# Designing a minibinder for quinol monooxygenase YgiN

The target is quinol monooxygenase YgiN from Eubacteriales.

Target sequence: MIKVVAHNFVRDGCLSEFLAVVKTLVEETNSLDPGCLSYAMYQDLSDPLRVTCIEEWASEETMNSHLKSAHFRKSVEDLLPYCAKPTEASLYKKLF

Starting binder sequence: SKLSFILIMLVRSADNDEELEEALYFVLRYAASQGIPYEEIYEDILQVVESWEERQRREKAKQ

Folding the sequences together gives this model.
């Protein structure tokens, strides 16, 4: 079981556009990606321009299939103009 | 590193040479659309590819 925490840093004035793209990404990921156990976007309570994806995958293989998907790669391209800097992510194995 | 974590993970997700080529094509196209010169990322690209090749060798050695 793999947990992913991916921090996005939205460009000032681009939040609505950013959220529209990631809403579609969340819907498509939950619909199309086998082994997706949880996939949702969260807004930082202190900084509305920090939007974090918190994900859970059954295995590394299922997470890798998501990374190779057309819907994920299209979202990476579509988000580019709306991000102030690159996404920062960490991957975790569940211990208990 | 000038390559974002997501771009590194795209390369690392490849299971064979064809998928590696597809991931690298995406990374290069993405960098070009950002206006990032190849000179700023080529060492990061080489490192990610070398790491991927090393993992492939280790996986074959287990078989």
């Amino acid at each position: 079981m793999i947990k992913v925490v991916a921090h996005n840093f939205v460009r000032d004035g681009c939040l609505s556009e950013f959220l529209a793209v990631v809403k579609t990404l969340v819907e498509e990921t939950n619909s199309l990606d086998p082994g997706c156990l949880s996939y949702a976007m969260y807004q930082d309570l202190s900084d509305p321009l920090r939007v974090t994806c918190i994900e859970e995958w059954a295995s590394e293989e299922t997470m890798n299939s998501h990374l190779k998907s057309a819907h994920f790669r299209k979202s990476v391209e579509d988000l580019l103009p709306y991000c102030a800097k690159p996404t920062e992510a960490s991957l975790y194995k569940k211990l208990f | 590193s000038k390559l974002s974590f997501i771009l590194i993970m795209l390369v690392r997700s490849a299971d064979n040479d064809e998928e590696l080529e597809e991931a690298l094509y995406f990374v290069l196209r993405y960098a070009a659309s950002q206006g990032i010169p190849y000179e700023e990322i080529y060492e990061d690209i080489l490192q990610v590819v070398e790491s991927w090749e090393e993992r492939q060798r280790r996986e074959k050695a287990k078989q």

All structures and binding outcomes described here are computed predictions, and none is an experimental measurement.

## The two binder helices that face the target

Problem: What happens when the starting binder takes S13A in helix 1, with S33G and Q34H in helix 2?

Solution: The candidate is expected to be a much stronger binder and becomes the working design, carrying all three edits forward. Like the serine, Ala13 rests against the target's Asn64 and Leu67, and it adds a backbone hydrogen bond to Lys68. Gly33 still only grazes target Leu80, while His34 extends from Leu80 to Lys85 and Pro86.

Elsewhere, binder Tyr30 gains target Pro86 and a hydrogen bond to the Thr87 backbone, and binder Phe5 reaches target Ser90. The binder's Ile6 and Leu10 leave target Phe72, and Leu10 also leaves Arg73. A better hold on the target's loop may outweigh these losses, though no edit can be credited alone.

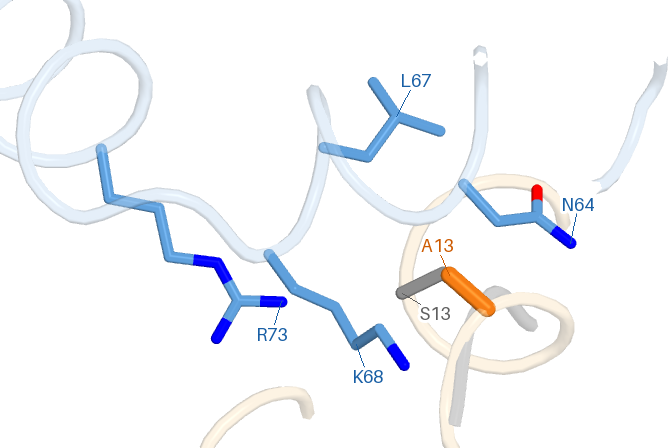
S13A beside target Asn64, Leu67, Lys68 and Arg73, with the old side chain gray, the new one orange and the target's residues blue. These views use one predicted model apiece and draw its polar contacts as dashes; the text counts only contacts that most of the models share.

Problem: How does the working design respond to E19Y, F26M and R29M, all in helix 2?

Solution: The result is a much poorer predicted binder, so the edits are dropped. In the working design, Glu19 and Arg29 form salt bridges with target Lys68 and Glu77, and Phe26 lies across target Arg73, Val76 and Glu77. The candidate cannot be placed reliably on the target, but removing both complementary charges is a plausible cost.

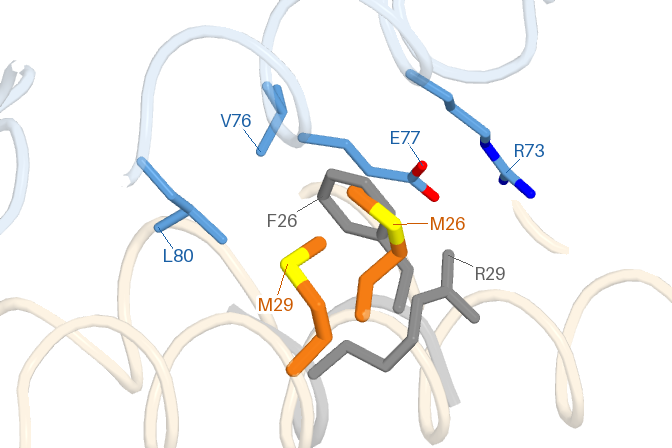
F26M and R29M with the target's Arg73, Val76, Glu77 and Leu80.

Problem: What comes of A13Y in helix 1 together with E22L and Y30V in helix 2?

Solution: This is expected to be a much weaker binder and is set aside. Tyr13 keeps target Asn64 but loses Leu67 and the bond to Lys68. Val30 retains only target Leu80, giving up Val76, Pro86 and the Thr87 hydrogen bond, presumably because valine is short and has no hydroxyl. Binder position 22 just brushes target Arg73 either way.

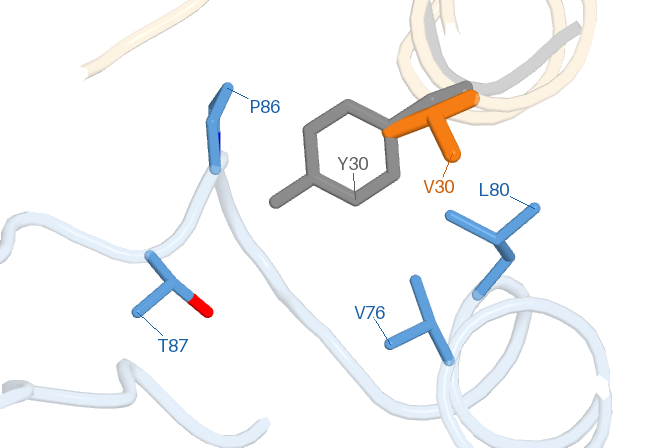
Y30V among target Val76, Leu80, Pro86 and Thr87.

Problem: How do K2L in the binder's opening loop, A13D and F26M fare together?

Solution: They give a much poorer predicted binder and are not kept. No dependable arrangement emerges, so only the old contacts offer clues. Lys2 has little contact to lose, merely skimming target Pro86. More likely costs are a charge where Ala13 meets the target's nonpolar Leu67, and the removal of the Phe26 ring from the target's helical surface.

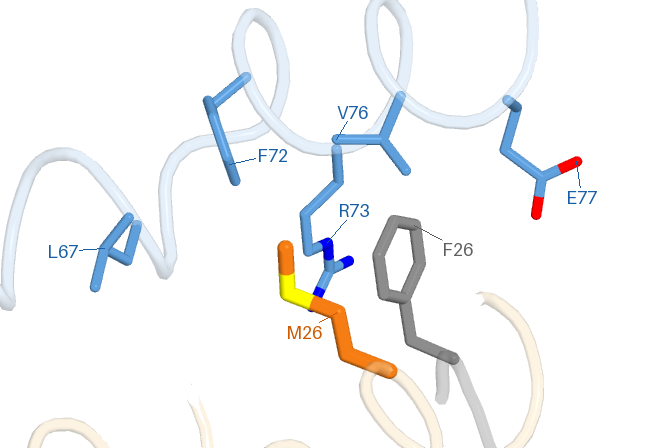
F26M near target Leu67, Phe72, Arg73, Val76 and Glu77.

Problem: What is the effect of A13N combined with A23Y, R29L and Y30T in helix 2?

Solution: The candidate is a poorer predicted binder, and the working design stands. Asn13 forms a hydrogen bond with target Asn64 but leaves Leu67, and the larger Tyr23 reaches target Lys68 and Arg73. Meanwhile Leu29 cannot keep the salt bridge to target Glu77, and Thr30 hardly reaches the surface that tyrosine covers. Along helix 1, Ile6 gains contacts as Phe5 and Met9 lose some. The additions apparently fail to repay the losses.

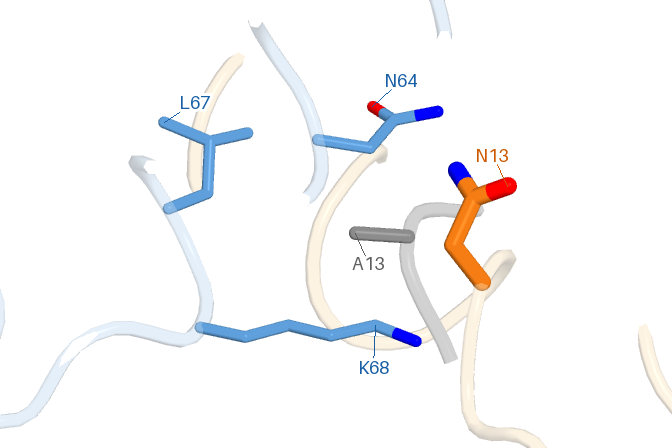
A13N beside the target's Asn64, Leu67 and Lys68.

Problem: Where do L10F and A13V in helix 1, plus I36Y in the loop after helix 2, lead?

Solution: They lead to a much poorer predicted binder, which is discarded. Binder position 10 switches from target Leu67 to Phe72, and position 36 stays on target Pro86. Val13 touches target Asn64, Leu67 and Lys68 but lacks alanine's backbone hydrogen bond. Branched valine may fit this close approach badly, although the contacts do not clearly explain so large a drop.

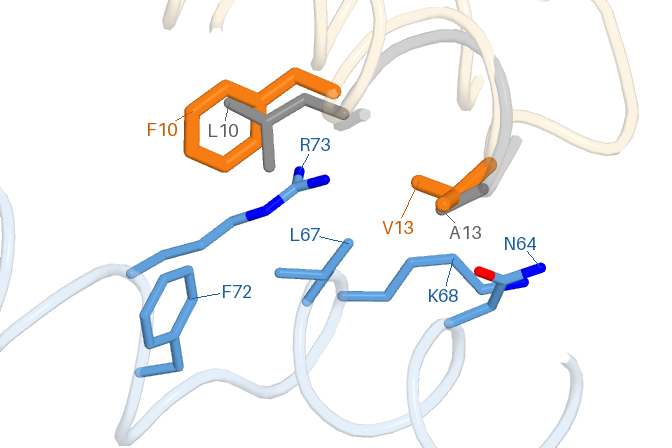
A13V and L10F with target Asn64, Leu67, Lys68, Phe72 and Arg73.

## Around the target's Pro86 loop and neighboring strand

Problem: What if helix 2 receives E19A, R29S and Y30K?

Solution: A much weaker binder is expected, and the edits go no further. The model finds no trustworthy placement. Alanine and serine cannot replace the salt bridges to target Lys68 and Glu77, and Lys30 puts a charge where a ring covers target Val76, Leu80 and Pro86. Any of these could contribute.

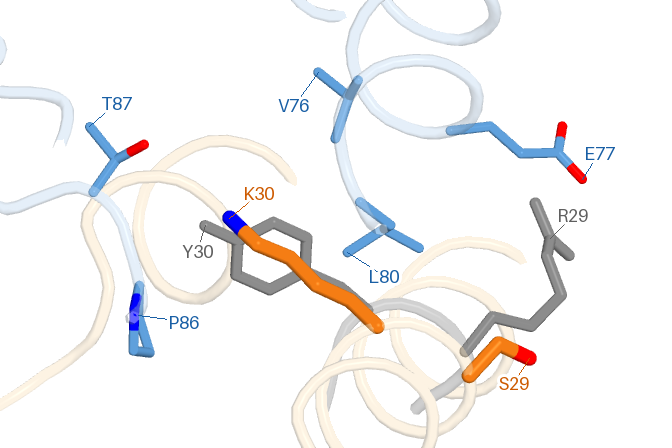
Y30K and R29S alongside target Val76, Glu77, Leu80, Pro86 and Thr87.

Problem: How does Y30E perform alongside the loop edits L3W and I36F?

Solution: The combination is a much poorer predicted binder and is dropped. Trp3 makes less contact with target Pro86 than leucine does, despite its size, while Phe36 preserves isoleucine's contact there. Of the tyrosine's target partners, Glu30 holds only Val76. A carboxylate probably suits this largely nonpolar patch poorly, and it cannot donate a hydrogen bond as a hydroxyl can.

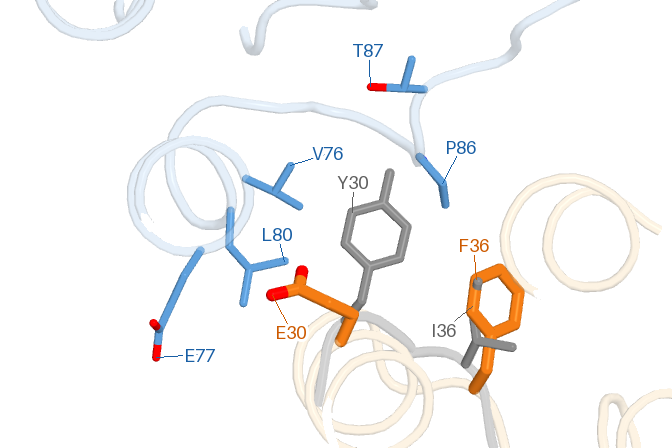
Y30E and I36F with the target's Val76, Glu77, Leu80, Pro86 and Thr87.

Problem: What follows from F5V in helix 1, with E19Y and H34Q in helix 2?

Solution: This candidate is expected to be a much weaker binder, leaving the working design unchanged. Its position on the target is uncertain. The edits shrink the side chain lying on target Ala89, Ser90 and Leu91, remove a charge paired with target Lys68, and restore the glutamine that reaches only target Leu80 in the starting design. Their effects cannot be separated.

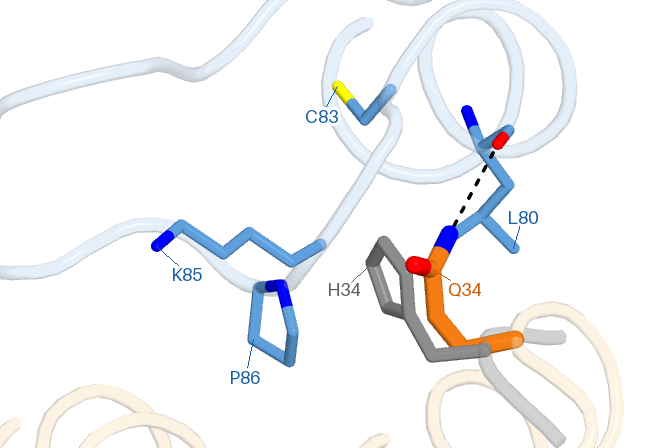
H34Q near target Leu80, Cys83, Lys85 and Pro86.

Problem: How do L3R, F5M and M9S, near the start of the chain, work out with E19Y?

Solution: Together they make a much poorer predicted binder, and none is retained. In the working design, Leu3 meets target Pro86, Phe5 covers the target's strand, and Met9 spans target Leu67 and Leu91. The new contacts cannot be read with confidence, but polar residues at 3 and 9 may erode this nonpolar packing, and Glu19's charge is again missing.

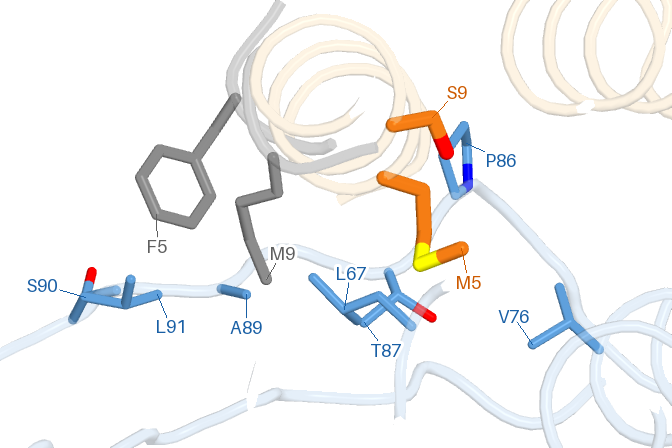
F5M and M9S, laid onto the earlier design's pose, with target Leu67, Val76, Pro86, Thr87, Ala89, Ser90 and Leu91.

Problem: What do L3V in the opening loop, I6A in helix 1 and G33Q in helix 2 produce?

Solution: They produce a much poorer predicted binder, which is set aside. The shorter Val3 and Ala6 lose hold of target Pro86 and Thr87, respectively. Binder Phe5 also slips off target Ser90 and Leu91, and binder Leu10 off target Leu67. Gln33 does settle against target Leu80, but that seems small compensation for a loosened helix 1.

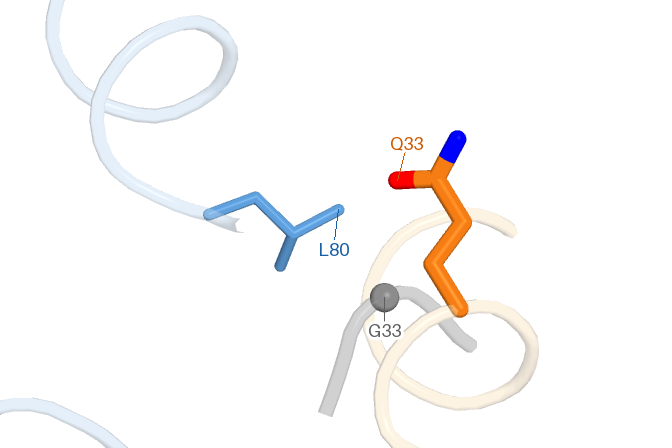
G33Q next to the target's Leu80.

Problem: What is predicted for I6K, M9G, F26W and I36M, spread over helices 1 and 2 and the following loop?

Solution: The candidate is expected to be a much weaker binder and is not adopted. It has no reliable bound structure. The replaced residues all supply packing: Ile6 on target Thr87, Met9 on target Leu67 and Leu91, Phe26 around target Val76, and Ile36 on target Pro86. Glycine removes a side chain altogether and may also destabilize helix 1.

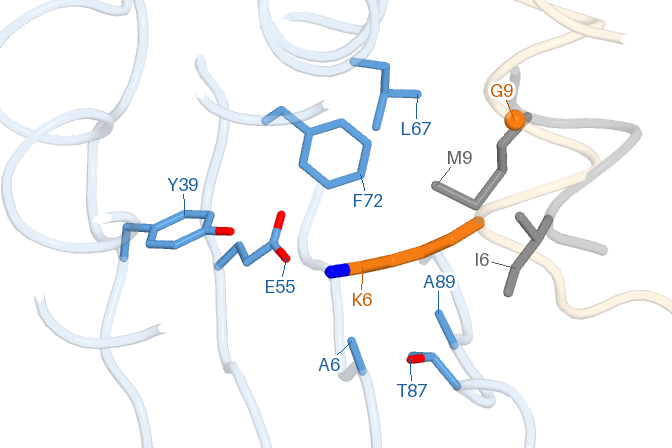
I6K and M9G shown with the target's Ala6, Tyr39, Glu55, Leu67, Phe72, Thr87 and Ala89.

## The binder's opening loop, helix 1 and their neighbors

Problem: What happens with S1R and S4P in the opening loop, plus L10F and R12N in helix 1?

Solution: This is a better predicted binder, and all four edits enter the working design. Pro4 settles against target Pro86, where serine has no lasting contact, and Phe10 trades target Leu67 for Phe72. Arg1 has no stable partner. Asn12 gives up arginine's salt bridge to target Glu60, and binder Phe5 loses target Ala89 and Ser90.

The two new pairings of rings may outweigh those losses. L10F also appears in an earlier, much poorer candidate with A13V and I36Y, which shows how little a combined outcome says about one edit.

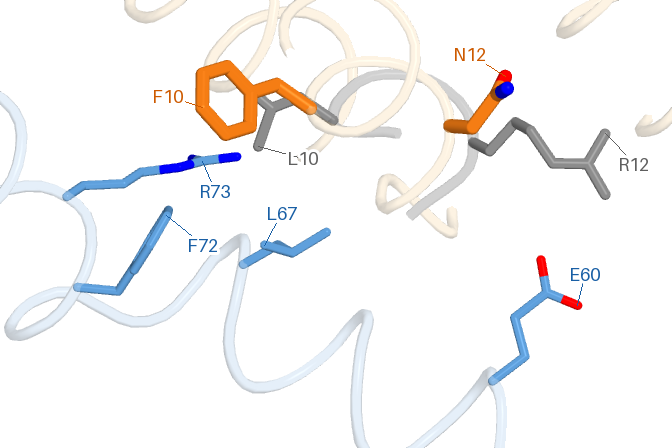
L10F and R12N with target Glu60, Leu67, Phe72 and Arg73.

Problem: How does this working design take P4M, F26M and Y30H?

Solution: The outcome is a much poorer predicted binder, so Pro4, Phe26 and Tyr30 stay. Met4 loses target Pro86, His30 holds only target Leu80, and binder Phe5 leaves target Leu91. Met26 keeps the same partners as phenylalanine. The contacts therefore point toward a lost grip on the target's loop, including the Thr87 hydrogen bond, and suggest that a smaller ring at 30 is insufficient.

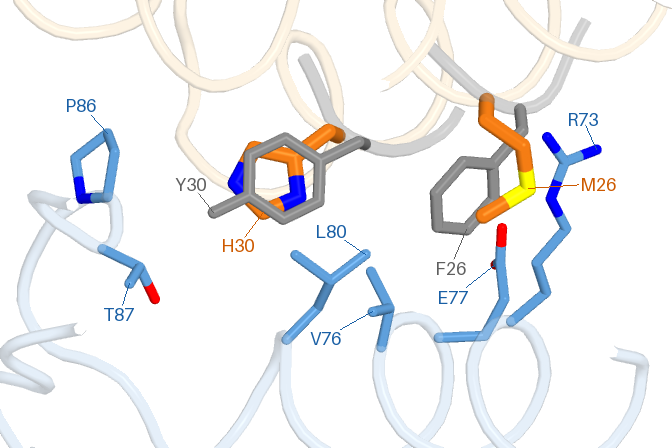
Y30H and F26M among target Arg73, Val76, Glu77, Leu80, Pro86 and Thr87.

Problem: What results from F5K and L7A in helix 1, with N16T in the loop that follows it?

Solution: The candidate is expected to be a stronger binder and becomes the working design. Where Phe5 leans on target Leu91, Lys5 forms a hydrogen bond to the backbone of target Ala89. Exposed strand backbone offers polar partners, which may explain why lysine can replace a nonpolar ring here. Binder positions 7 and 16 have no persistent target contact before or after, so any contribution from them is likely indirect.

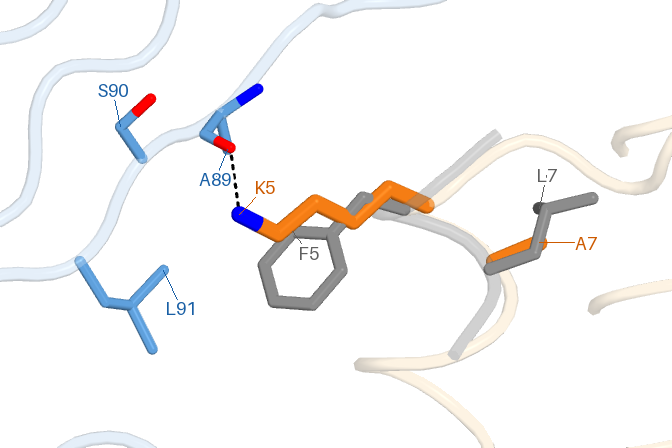
F5K and L7A with the target's Ala89, Ser90 and Leu91.

Problem: How does I6L fare when joined by V48T, E54P and Q56I in helix 3?

Solution: The set gives a much poorer predicted binder and is discarded. Ile6 rests on target Thr87, whereas Leu6 only skims Leu67, Phe72 and Thr87. Binder Lys5 and Phe10 gain some packing, while Arg29 and His34 lose some. The edited helix 3 positions do not engage the target, but proline tends to break helices, so the damage could lie partly in the binder's fold.

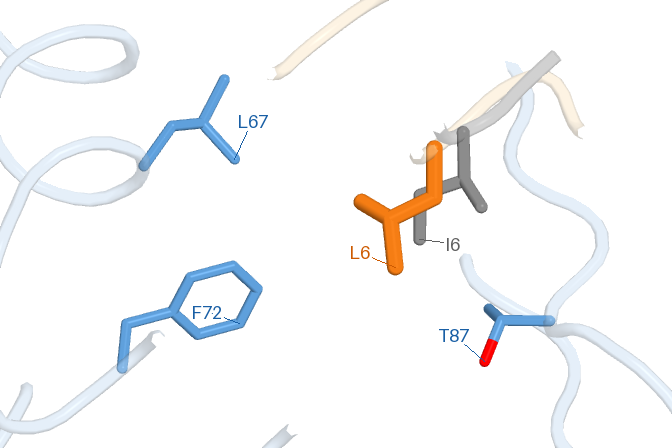
I6L near target Leu67, Phe72 and Thr87.

## Along the target's helices, from Asn64 to Leu80

Problem: What do A13Q in helix 1 and R29M and G33F in helix 2 bring?

Solution: A much weaker binder is expected, and the working design is retained. No convincing placement is found. Glutamine adds bulk where Ala13 sits against target Asn64 and Leu67, methionine removes the charge paired with target Glu77, and phenylalanine introduces a large ring near target Leu80. Crowding and a missing salt bridge are both possible causes.

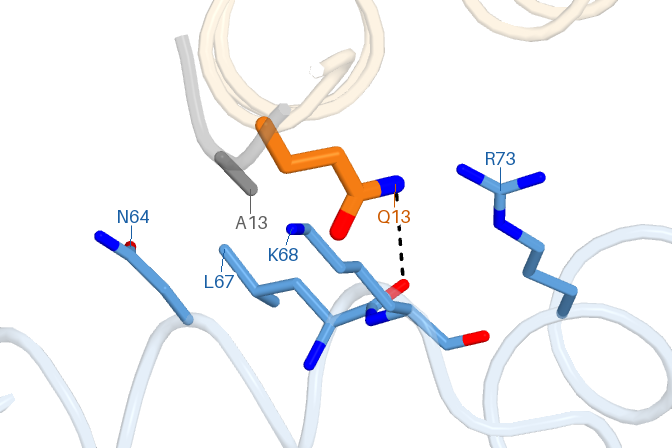
A13Q beside target Asn64, Leu67, Lys68 and Arg73.

Problem: What is the outcome of E19D, F26V and H34F along helix 2?

Solution: It is a poorer predicted binder and is not carried forward. Asp19 preserves the salt bridge to target Lys68, and Phe34 adds target Cys83 and Ala84 to histidine's partners. Val26, however, keeps only target Arg73 and loses Val76 and Glu77. Although binder Phe10 now reaches target Val76, the reduced coverage at 26 is the most visible explanation.

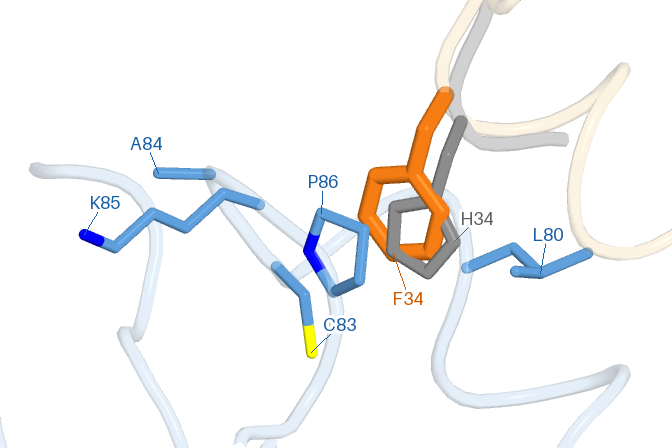
H34F with the target's Leu80, Cys83, Ala84, Lys85 and Pro86.

Problem: How do F10L and V11I in helix 1 combine with E54P in helix 3?

Solution: This candidate is expected to be a weaker binder, and its edits are dropped. Position 10 returns from target Phe72 to Leu67. Binder Ile6 loses target Thr87, and binder Arg29 loses its packing against target Glu77. Positions 11 and 54 make no lasting target contact. The result fits a preference for phenylalanine at 10, but a proline in helix 3 could also account for it.

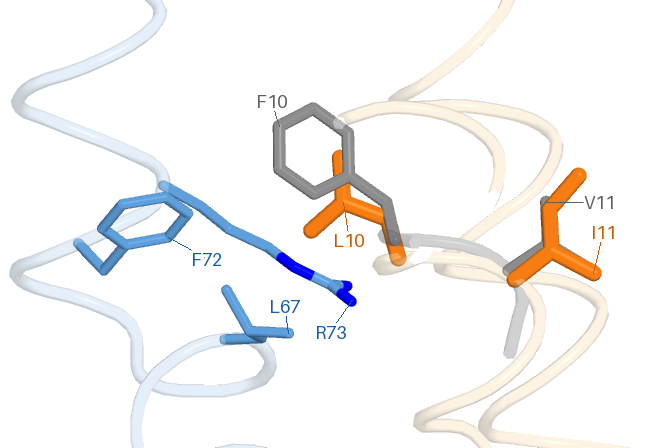
F10L and V11I near target Leu67, Phe72 and Arg73.

## The whole interface

The best design overall is the working design reached with F5K, L7A and N16T. It also carries S13A, S33G and Q34H, along with S1R, S4P, L10F and R12N. Its interface is modelled with confidence, and it is expected to be a much stronger binder than the starting design.

Final binder sequence: RKLPKIAIMFVNAADTDEELEEALYFVLRYAAGHGIPYEEIYEDILQVVESWEERQRREKAKQ

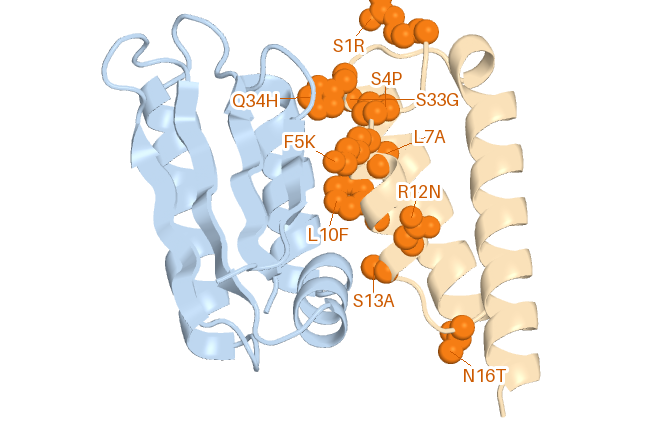
The final complex, with the target pale blue, the binder pale orange and the side chains that differ from the start as orange spheres.

Because every candidate combines edits, the preferences at single positions are inferences. On binder helix 2, the predictions favor rings: Phe26 across target Arg73, Val76 and Glu77, Tyr30 on target Val76, Leu80 and Pro86 with a hydrogen bond to the Thr87 backbone, and His34 against target Leu80, Lys85 and Pro86. Complementary charges accompany them, with acidic binder residues at 15 and 19 for target Lys68, and binder Arg29 for target Glu77.

In and just before helix 1, the predictions favor nonpolar packing: Pro4 on target Pro86, Ile6 on target Thr87, Met9 on target Leu67, Ala89 and Leu91, Phe10 on target Phe72, and a small Ala13 against target Asn64 and Leu67. Position 5 can be polar, with lysine bonding to the backbone of the target's strand.

The predictions disfavor candidates that put anything larger than alanine at binder position 13, replace Ile6, Met9, Phe26 or Tyr30, remove the charge at 19 or 29, or place proline in helix 3. Where such candidates gain contacts elsewhere, they remain poorer predicted binders.